A patch that mixes charged and nonpolar groups poses a chemical problem: a binder must cover the nonpolar surface without burying a charge or a hydrogen-bonding group that has no partner. This site, on a YlxR domain-containing protein from Deinococcus, places acidic and basic side chains close to proline, alanine and tryptophan. All structures and binding outcomes here are computed predictions, and none comes from an experiment.

Target sequence: MPLPTPTHVPERTCVACRRKRPQGELLRLTPQGQGWVVQQRNRTGRGLYVCADSPACWQEKPLRRAFRAQAGVVSALLQTHPTP

Starting binder, a nanobody numbered sequentially along its chain: QVQLVESGGGLVQPGGSLRLSCAASGFTFSSPSLNWYRQVPGQGLEWVTSIHKYDIIYYADSVKGRFTVSRDNPKSTVSLQMNSLKPEDTGVYYCMATELPGVLRRHWGQGTQVTVSS

Predicted structure:
């Protein structure tokens, strides 16, 4: 017996850990020029998603499958944040 | 406002142990993810470990098997048990909290010094 699908909770898969999460819990990355940018405003269209609250998902190794040679640059982008 | 205060740093001999604590307060959301980073001399910040909702835990490869993170939710604290310490573990250890998505806020503590030296 199939369970009802929640219609008000859109989910996406994190490319680093492969979990499905509500899209508000993910950072959305879109191509821009030769690299990538975090694009939070438009939740439709092309994009790759990474957990917004998980530094483990921001590390280069788990990012290599989706980003290949750009995994290091994407890792640095994801880890940019206000310093103490 | 969110505040994170680290404690427990100090000087220890190689092979020794230390236990760090991070006291967290001021969150407007339940169940933030709590993270440890370190700044090693001559290097940038390095992620060490994370503890998330439902006690999902991740470790950097460089610390697996030696470090254990834990959380005491009633006390709003996160601890980092560091065993088998090496000189390359020397650095300033920071607690960092991530709040729920949509705001993408990251909060940092002031850091606590760990020195592993003879």
């Amino acid at each position: 017996m199939p369970l009802p699908t929640p219609t008000h909770v859109p989910e996406r898969t994190c490319v680093a850990c492969r979990r499905k999460r509500p899209q508000g819990e993910l950072l959305r990355l879109t191509p821009q020029g030769q690299g990538w940018v975090v694009q939070q405003r438009n939740r439709t269209g092309r994009g790759l998603y990474v957990c917004a609250d998980s530094p483990a998902c921001w590390q280069e190794k788990p990012l290599r499958r989706a980003f290949r040679a750009q995994a290091g640059v994407v890792s640095a982008l994801l880890q940019t944040h206000p310093t103490p | 406002q969110v505040q994170l205060v680290e404690s427990g740093g100090g000087l220890v001999q190689p092979g020794g142990s230390l236990r760090l604590s991070c006291a967290a307060s001021g969150f407007t959301f339940s169940s933030p993810s709590l993270n440890w980073y370190r700044q090693v001399p001559g290097q940038g910040l390095e992620w060490v470990t994370s503890i998330h909702k439902y006690d999902i835990i991740y470790y950097a490869d460089s610390v697996k098997g030696r470090f254990t993170v834990s959380r005491d939710n009633p006390k709003s604290t996160v601890s980092l048990q560091m065993n088998s310490l090496k000189p390359e573990d020397t650095g300033v250890y920071y607690c960092m909290a991530t709040e729920l998505p949509g705001v993408l806020r990251r909060h940092w503590g002031q850091g606590t010094q760990v020195t592993v030296s003879s």

Initially, binder Asn35, Tyr37 and Trp47 surround helical target Pro55, while Ser33 and Thr98 hydrogen-bond to the backbone of target Asp53 in the adjoining loop. Each candidate alters the binder and is compared with the parent sequence, the best design so far.

## Candidate 1

Judge the p.Tyr58Asp and p.Arg106Leu variant: does predicted binding drop?

Prediction: Yes, it drops sharply. In CDR3, Arg106 lies against target Trp58 and His81 and hydrogen-bonds to the Leu78 backbone. Leucine cannot make that bond and only grazes His81. Asp58 in CDR2 keeps tyrosine's contact with target Ala56, but binder Met96 and Leu104 lose target Trp58 and Leu27, respectively.

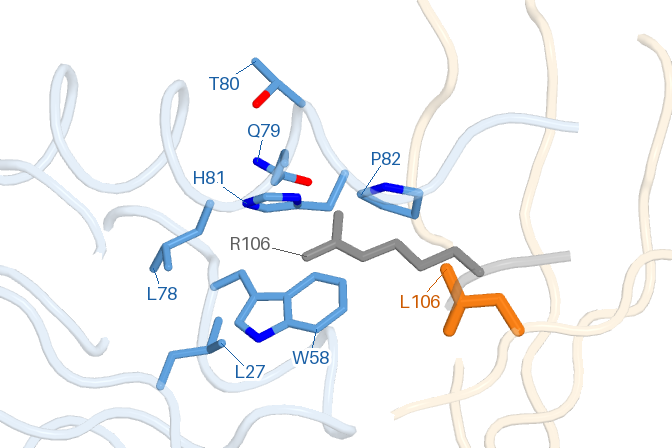
Position 106 in p.Arg106Leu near Trp58, Leu78 and His81, with the old side chain gray, the new one orange and target residues blue. These views use one predicted model apiece and draw its polar contacts as dashes; the text follows the consensus of the predictions, so the two can differ.

## Candidate 2

If p.Ser33His and p.Leu104Val were made, would modelled binding suffer?

Prediction: Yes, it would. In CDR1, His33 touches and hydrogen-bonds to target Asp53, replacing serine's bond to its backbone. In CDR3, the shorter Val104 meets target Ala52 instead of Leu27, possibly giving up useful nonpolar cover.

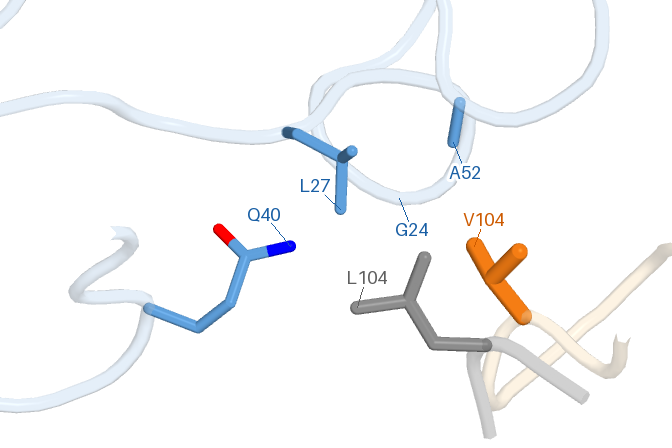
The p.Leu104Val substitution with target Leu27 and Ala52.

## Candidate 3

What do p.Ser33Arg and p.Leu104Ile do to the complex's computed strength?

Prediction: They weaken it. Arg33 trades the backbone bond for a salt bridge with target Asp53, but brings positive charge near target Arg21. Ile104 keeps target Leu27 and adds Ala52. The salt bridge between binder Asp61 and target Lys61 disappears.

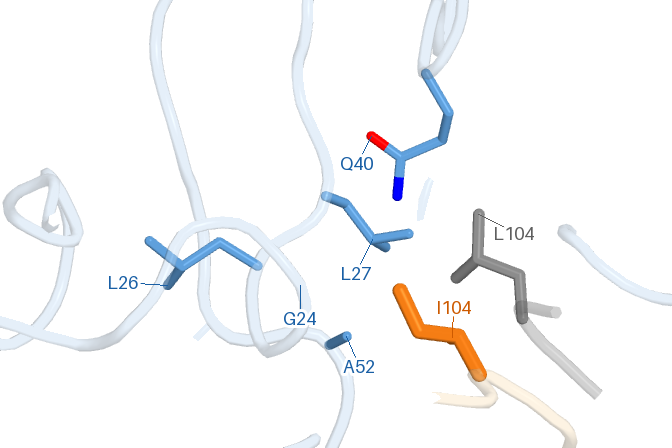
The p.Leu104Ile substitution with target Leu27, Gln40 and Ala52.

## Candidate 4

Following p.Thr98Tyr and p.Pro101Leu, how does the binder compare with the parent sequence?

Prediction: It is expected to bind far worse, and no reliable pose emerges. Both positions lie in CDR3, where Thr98 bonds to target Asp53 and Pro101 has no lasting target contact. Tyrosine may crowd the interface, or removing proline may loosen the loop.

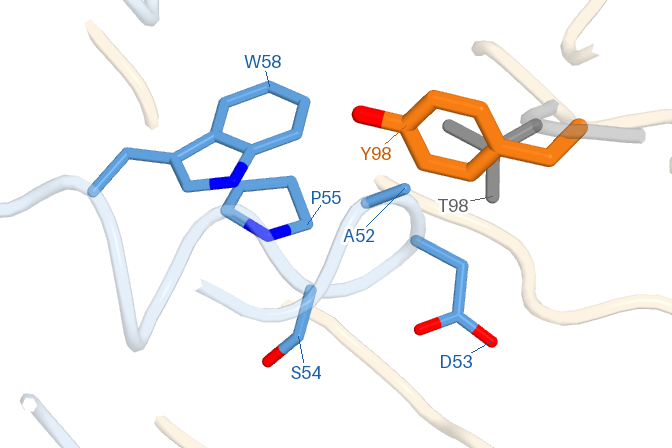
The p.Thr98Tyr substitution with target Asp53, Pro55 and Trp58.

## Candidate 5

Judge p.Pro101Val with p.Arg106Ser: does computed binding drop?

Prediction: Yes, steeply. Val101, like proline, stays largely clear of the target. Ser106 merely brushes target Pro82 and seems too short to replace arginine's contacts. The binder shifts, separating its Trp47, Met96 and Leu104 from target Pro55, Trp58 and Leu27, respectively.

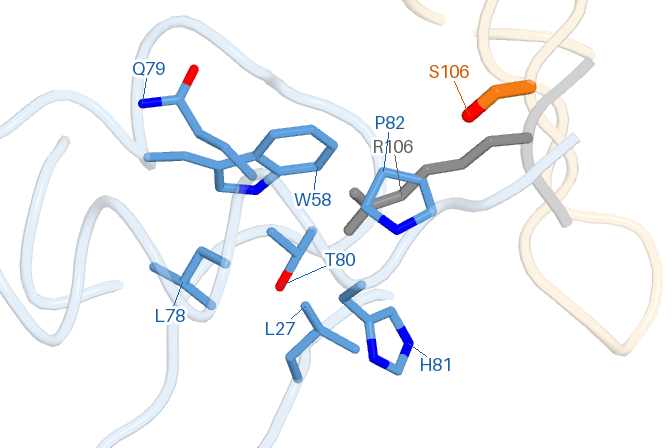
The p.Arg106Ser substitution with target Trp58, His81 and Pro82.

## Candidate 6

If p.Pro101Thr and p.Arg106Leu were made, would predicted binding suffer?

Prediction: Yes, it would. Thr101 finds no steady partner. Leu106 now rests on target His81 and Pro82, but arginine's backbone bond and Trp58 contact are gone, as are the Met96 and Leu104 contacts. The decline is milder than in candidate 1, so the accompanying substitution evidently matters.

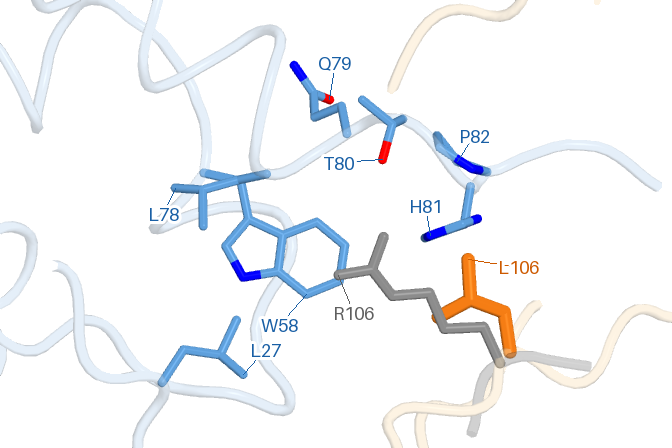
The p.Arg106Leu substitution with target Trp58, His81 and Pro82.

## Candidate 7

What do p.Asn35Lys and p.Ile56Phe do to the complex's modelled strength?

Prediction: They weaken it greatly, leaving the binder's placement uncertain. Asn35 in CDR1 sits against target Pro55, whereas Ile56 in CDR2 only skims target Arg19. A long, charged lysine plausibly suits the proline ring poorly, though phenylalanine may contribute.

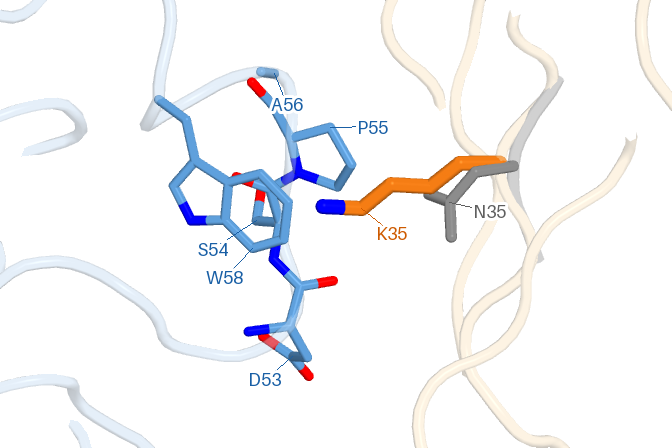
The p.Asn35Lys substitution laid onto the parent's pose, with target Ser54, Pro55 and Trp58.

## Candidate 8

Following p.Thr98Lys and p.Leu104Phe, how does the binder compare with the parent sequence?

Prediction: It is expected to bind much worse, with no trustworthy pose. Lysine could in principle pair with target Asp53, which Thr98 touches, but it would also put charge near nonpolar Pro55 and Trp58. Phenylalanine may be too bulky where Leu104 meets target Leu27.

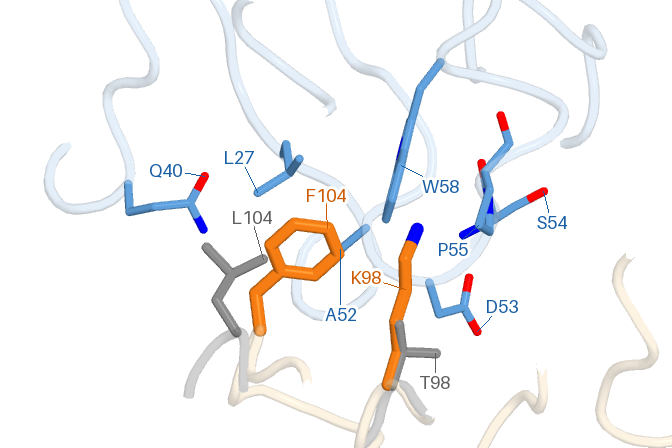
The p.Leu104Phe and p.Thr98Lys substitutions laid onto the parent's pose, with target Leu27, Asp53 and Trp58.

## Candidate 9

Judge p.Ser33His with p.Arg106Phe: does modelled binding drop?

Prediction: Yes, heavily, and no dependable pose remains. Ser33 and Arg106 bond to the target backbone at Asp53 and Leu78, respectively. Replacing both may remove anchors from separate parts of the site.

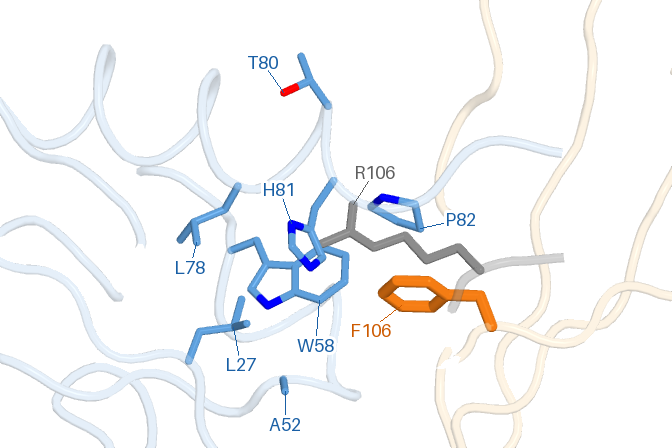
The p.Arg106Phe substitution with target Trp58, Leu78 and His81.

## Candidate 10

If p.Ser33His and p.Arg106Glu were made, would computed binding suffer?

Prediction: Yes, severely, again without a settled pose. The same anchors change, this time with a charge reversal. Glutamate cannot donate arginine's hydrogen bond to the target backbone and is probably a poor neighbor for target Trp58.

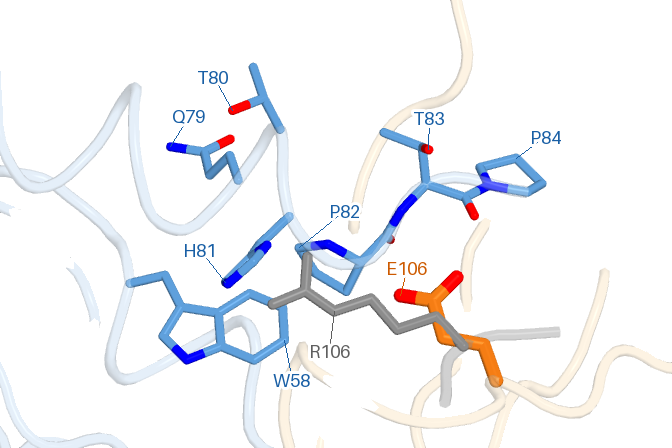
The p.Arg106Glu substitution with target Trp58, His81 and Pro82.

## Candidate 11

What do p.Pro101Leu and p.Arg106Phe do to the complex's predicted strength?

Prediction: They weaken it. Leu101 has no steady contact, while Phe106 covers target Trp58, His81 and Pro82 without arginine's hydrogen bond. In a shifted pose, binder Leu45 reaches target Pro84 and His52 bonds to target Ser54. Binder Leu104 swaps target Leu27 for Ala52, and Met96 leaves target Trp58. A ring fits here, but the new packing apparently does not repay the losses.

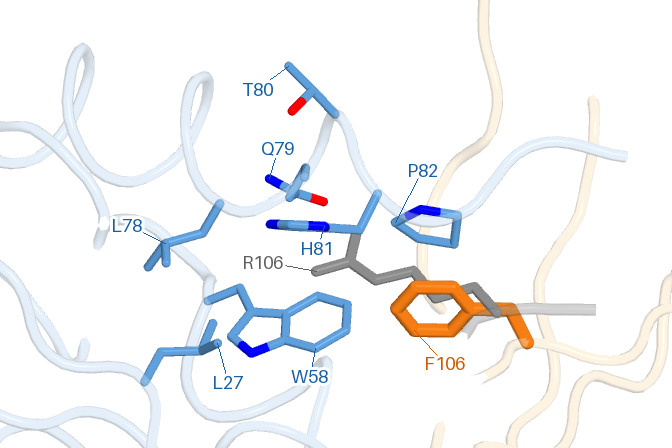
The p.Arg106Phe substitution with target Trp58, His81 and Pro82.

## Candidate 12

Following p.Ser33Asp and p.Asn35Asp, how does the binder compare with the parent sequence?

Prediction: It is expected to bind far worse and has no convincing pose. Carboxylates replace the neutral groups facing target Asp53 and Pro55. Repulsion from Asp53 and the cost of burying charge against proline are both plausible causes.

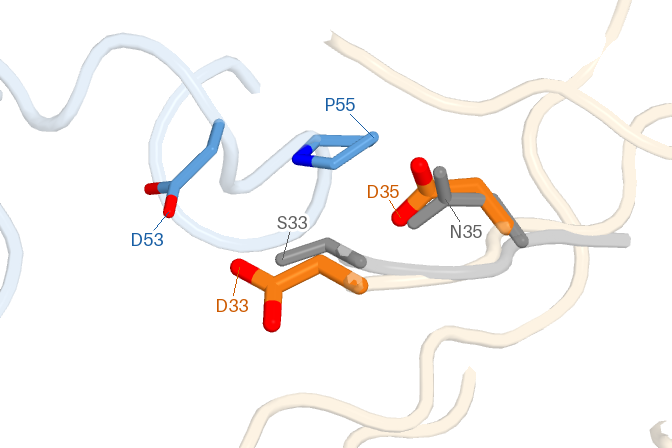
The p.Asn35Asp and p.Ser33Asp substitutions with target Asp53 and Pro55.

## Candidate 13

Judge p.Ser33Arg with p.Ile56Met: does predicted binding drop?

Prediction: Yes, it drops. Met56, like isoleucine, scarcely reaches target Arg19. Arg33 again forms a salt bridge with target Asp53, approaches target Arg21 and gives up serine's backbone bond. The resemblance to candidate 3 suggests that this exchange is unfavorable.

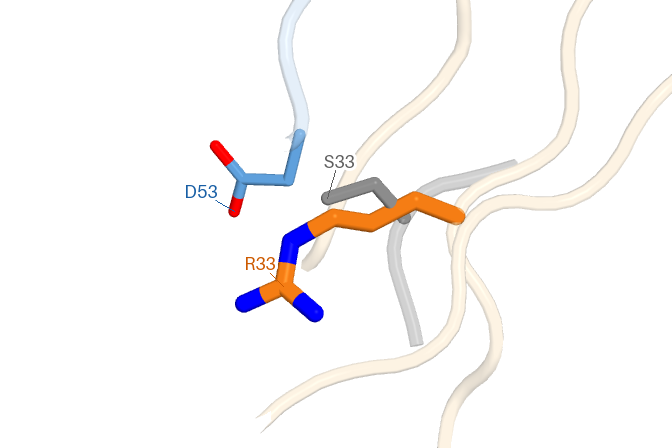
The p.Ser33Arg substitution with target Asp53.

## Candidate 14

If p.Ile56Arg and p.Thr98Ile were made, would modelled binding suffer?

Prediction: No, it would improve. Ile98 forfeits threonine's hydrogen bond but keeps touching target Asp53 and extends to Pro55 and Trp58, while binder Met96 loses Trp58. Arg56 lies against target Arg19 despite their like charges. Isoleucine is branched like threonine, and its added nonpolar contact is a plausible source of the gain, though neither substitution is tested alone. Both carry forward into the new parent sequence.

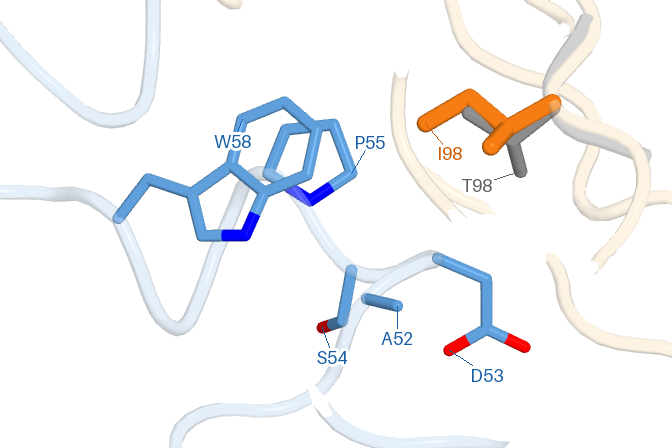
The p.Thr98Ile substitution with target Asp53, Pro55 and Trp58.

## Candidate 15

What do p.Leu104Ile and p.Arg106Tyr do to the complex's computed strength?

Prediction: They strengthen it. In this parent, Leu104 has no steady contact, and Arg106 touches target Trp58 and Gln79 and bonds to the Leu78 and Gln79 backbone. After a shift in pose, Ile104 nestles against target Leu27, Arg43 and Ala52. Tyr106 instead covers target His81 and Pro82 and hydrogen-bonds to His81, and framework Trp108 gains a bond to the Pro82 backbone.

Tyrosine offers both a ring and a polar tip, which may suit this stretch. Ile104 also appears in the weaker candidate 3, so context matters and credit stays with the pair. Both join the parent sequence.

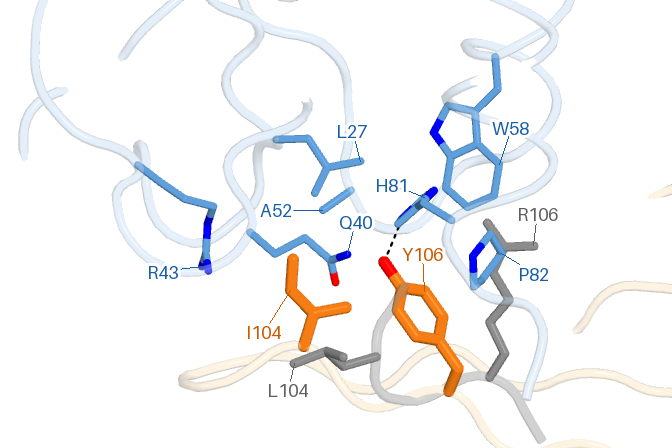
The p.Arg106Tyr and p.Leu104Ile substitutions with target Leu27, Arg43, Ala52, His81 and Pro82.

## Candidate 16

Following p.Ser50Asp and p.Ile98Phe, how does the binder compare with the parent sequence?

Prediction: It is expected to bind much worse. In CDR2, Ser50 grazes target Pro55, whereas Asp50 bonds to target Ser54. Phe98 touches the same residues as isoleucine. Binder Ser33 and His52 gain bonds to target Asp53, but Ser33 loses its backbone bond, as does Trp108. Binder Ile104 leaves target Arg43, and binder Lys53 approaches target Arg21. Buried charge or excess bulk may distort the fit despite the new hydrogen bonds.

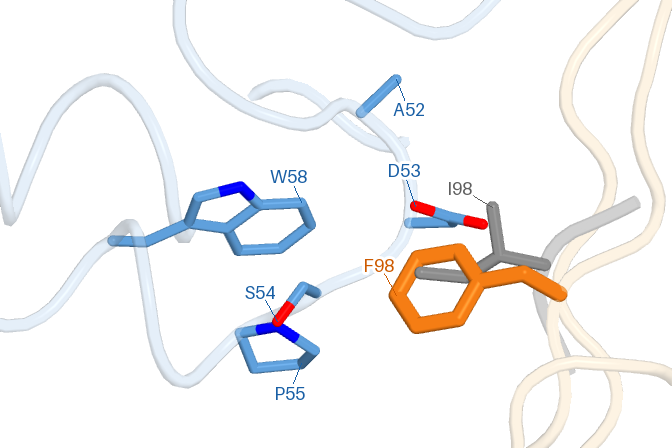
The p.Ile98Phe substitution with target Asp53, Pro55 and Trp58.

## Candidate 17

Judge p.Met96Ile with p.Tyr106Val: does predicted binding drop?

Prediction: Yes, drastically, and the pose becomes unreliable. Met96 in CDR3 has only glancing contact with target Pro55. Valine lacks the reach and hydroxyl with which Tyr106 engages target His81 and Pro82, a likely cost, although branching at 96 could also disturb the loop.

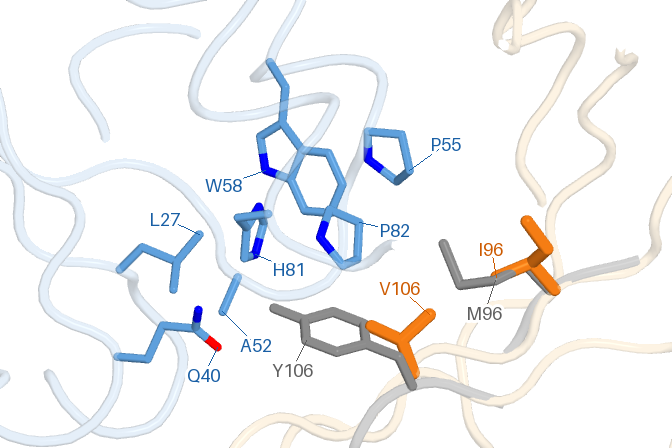
The p.Tyr106Val and p.Met96Ile substitutions laid onto the parent's pose, with target Pro55, His81 and Pro82.

## The resulting design

Candidate 15 is the best overall, carrying p.Ile56Arg, p.Thr98Ile, p.Leu104Ile and p.Arg106Tyr. It is predicted to bind far better than the start, with a confidently modelled interface.

Final sequence: QVQLVESGGGLVQPGGSLRLSCAASGFTFSSPSLNWYRQVPGQGLEWVTSIHKYDRIYYADSVKGRFTVSRDNPKSTVSLQMNSLKPEDTGVYYCMAIELPGVIRYHWGQGTQVTVSS

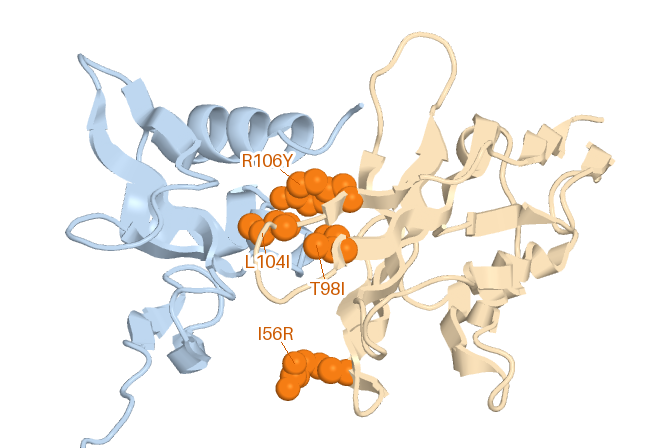
The final complex, with the target pale blue, the binder pale orange and side chains that differ from the start as orange spheres.

## What this target wants

The predictions favor uncharged cover around target Pro55 and Ala56, supplied by binder Asn35, Tyr37, Trp47 and Tyr58. A small, neutral Ser33 bonds to the target Asp53 backbone, with binder His52 alongside.

In CDR3, they favor medium-sized nonpolar side chains: Ile98 across target Asp53, Pro55 and Trp58, and Ile104 against Leu27, Arg43 and Ala52. Between them, binder Leu100 contacts target Glu25, Ala52 and Asp53, and the Gly102 backbone bonds to target Arg43. Position 106 does best with a large side chain able to donate a hydrogen bond, with tyrosine at target His81 preferred alongside Ile104, and Trp108 supporting it at Pro82 and Pro84. Arginine at 56 is tolerated beside target Arg19.

The predictions discourage histidine, arginine or aspartate at 33, charge at 35 or 50, aromatic rings or lysine at 98, and small, acidic or purely nonpolar residues at 106. No candidate gains by replacing Pro101. Because every substitution comes with a partner, these preferences are inferences from combinations.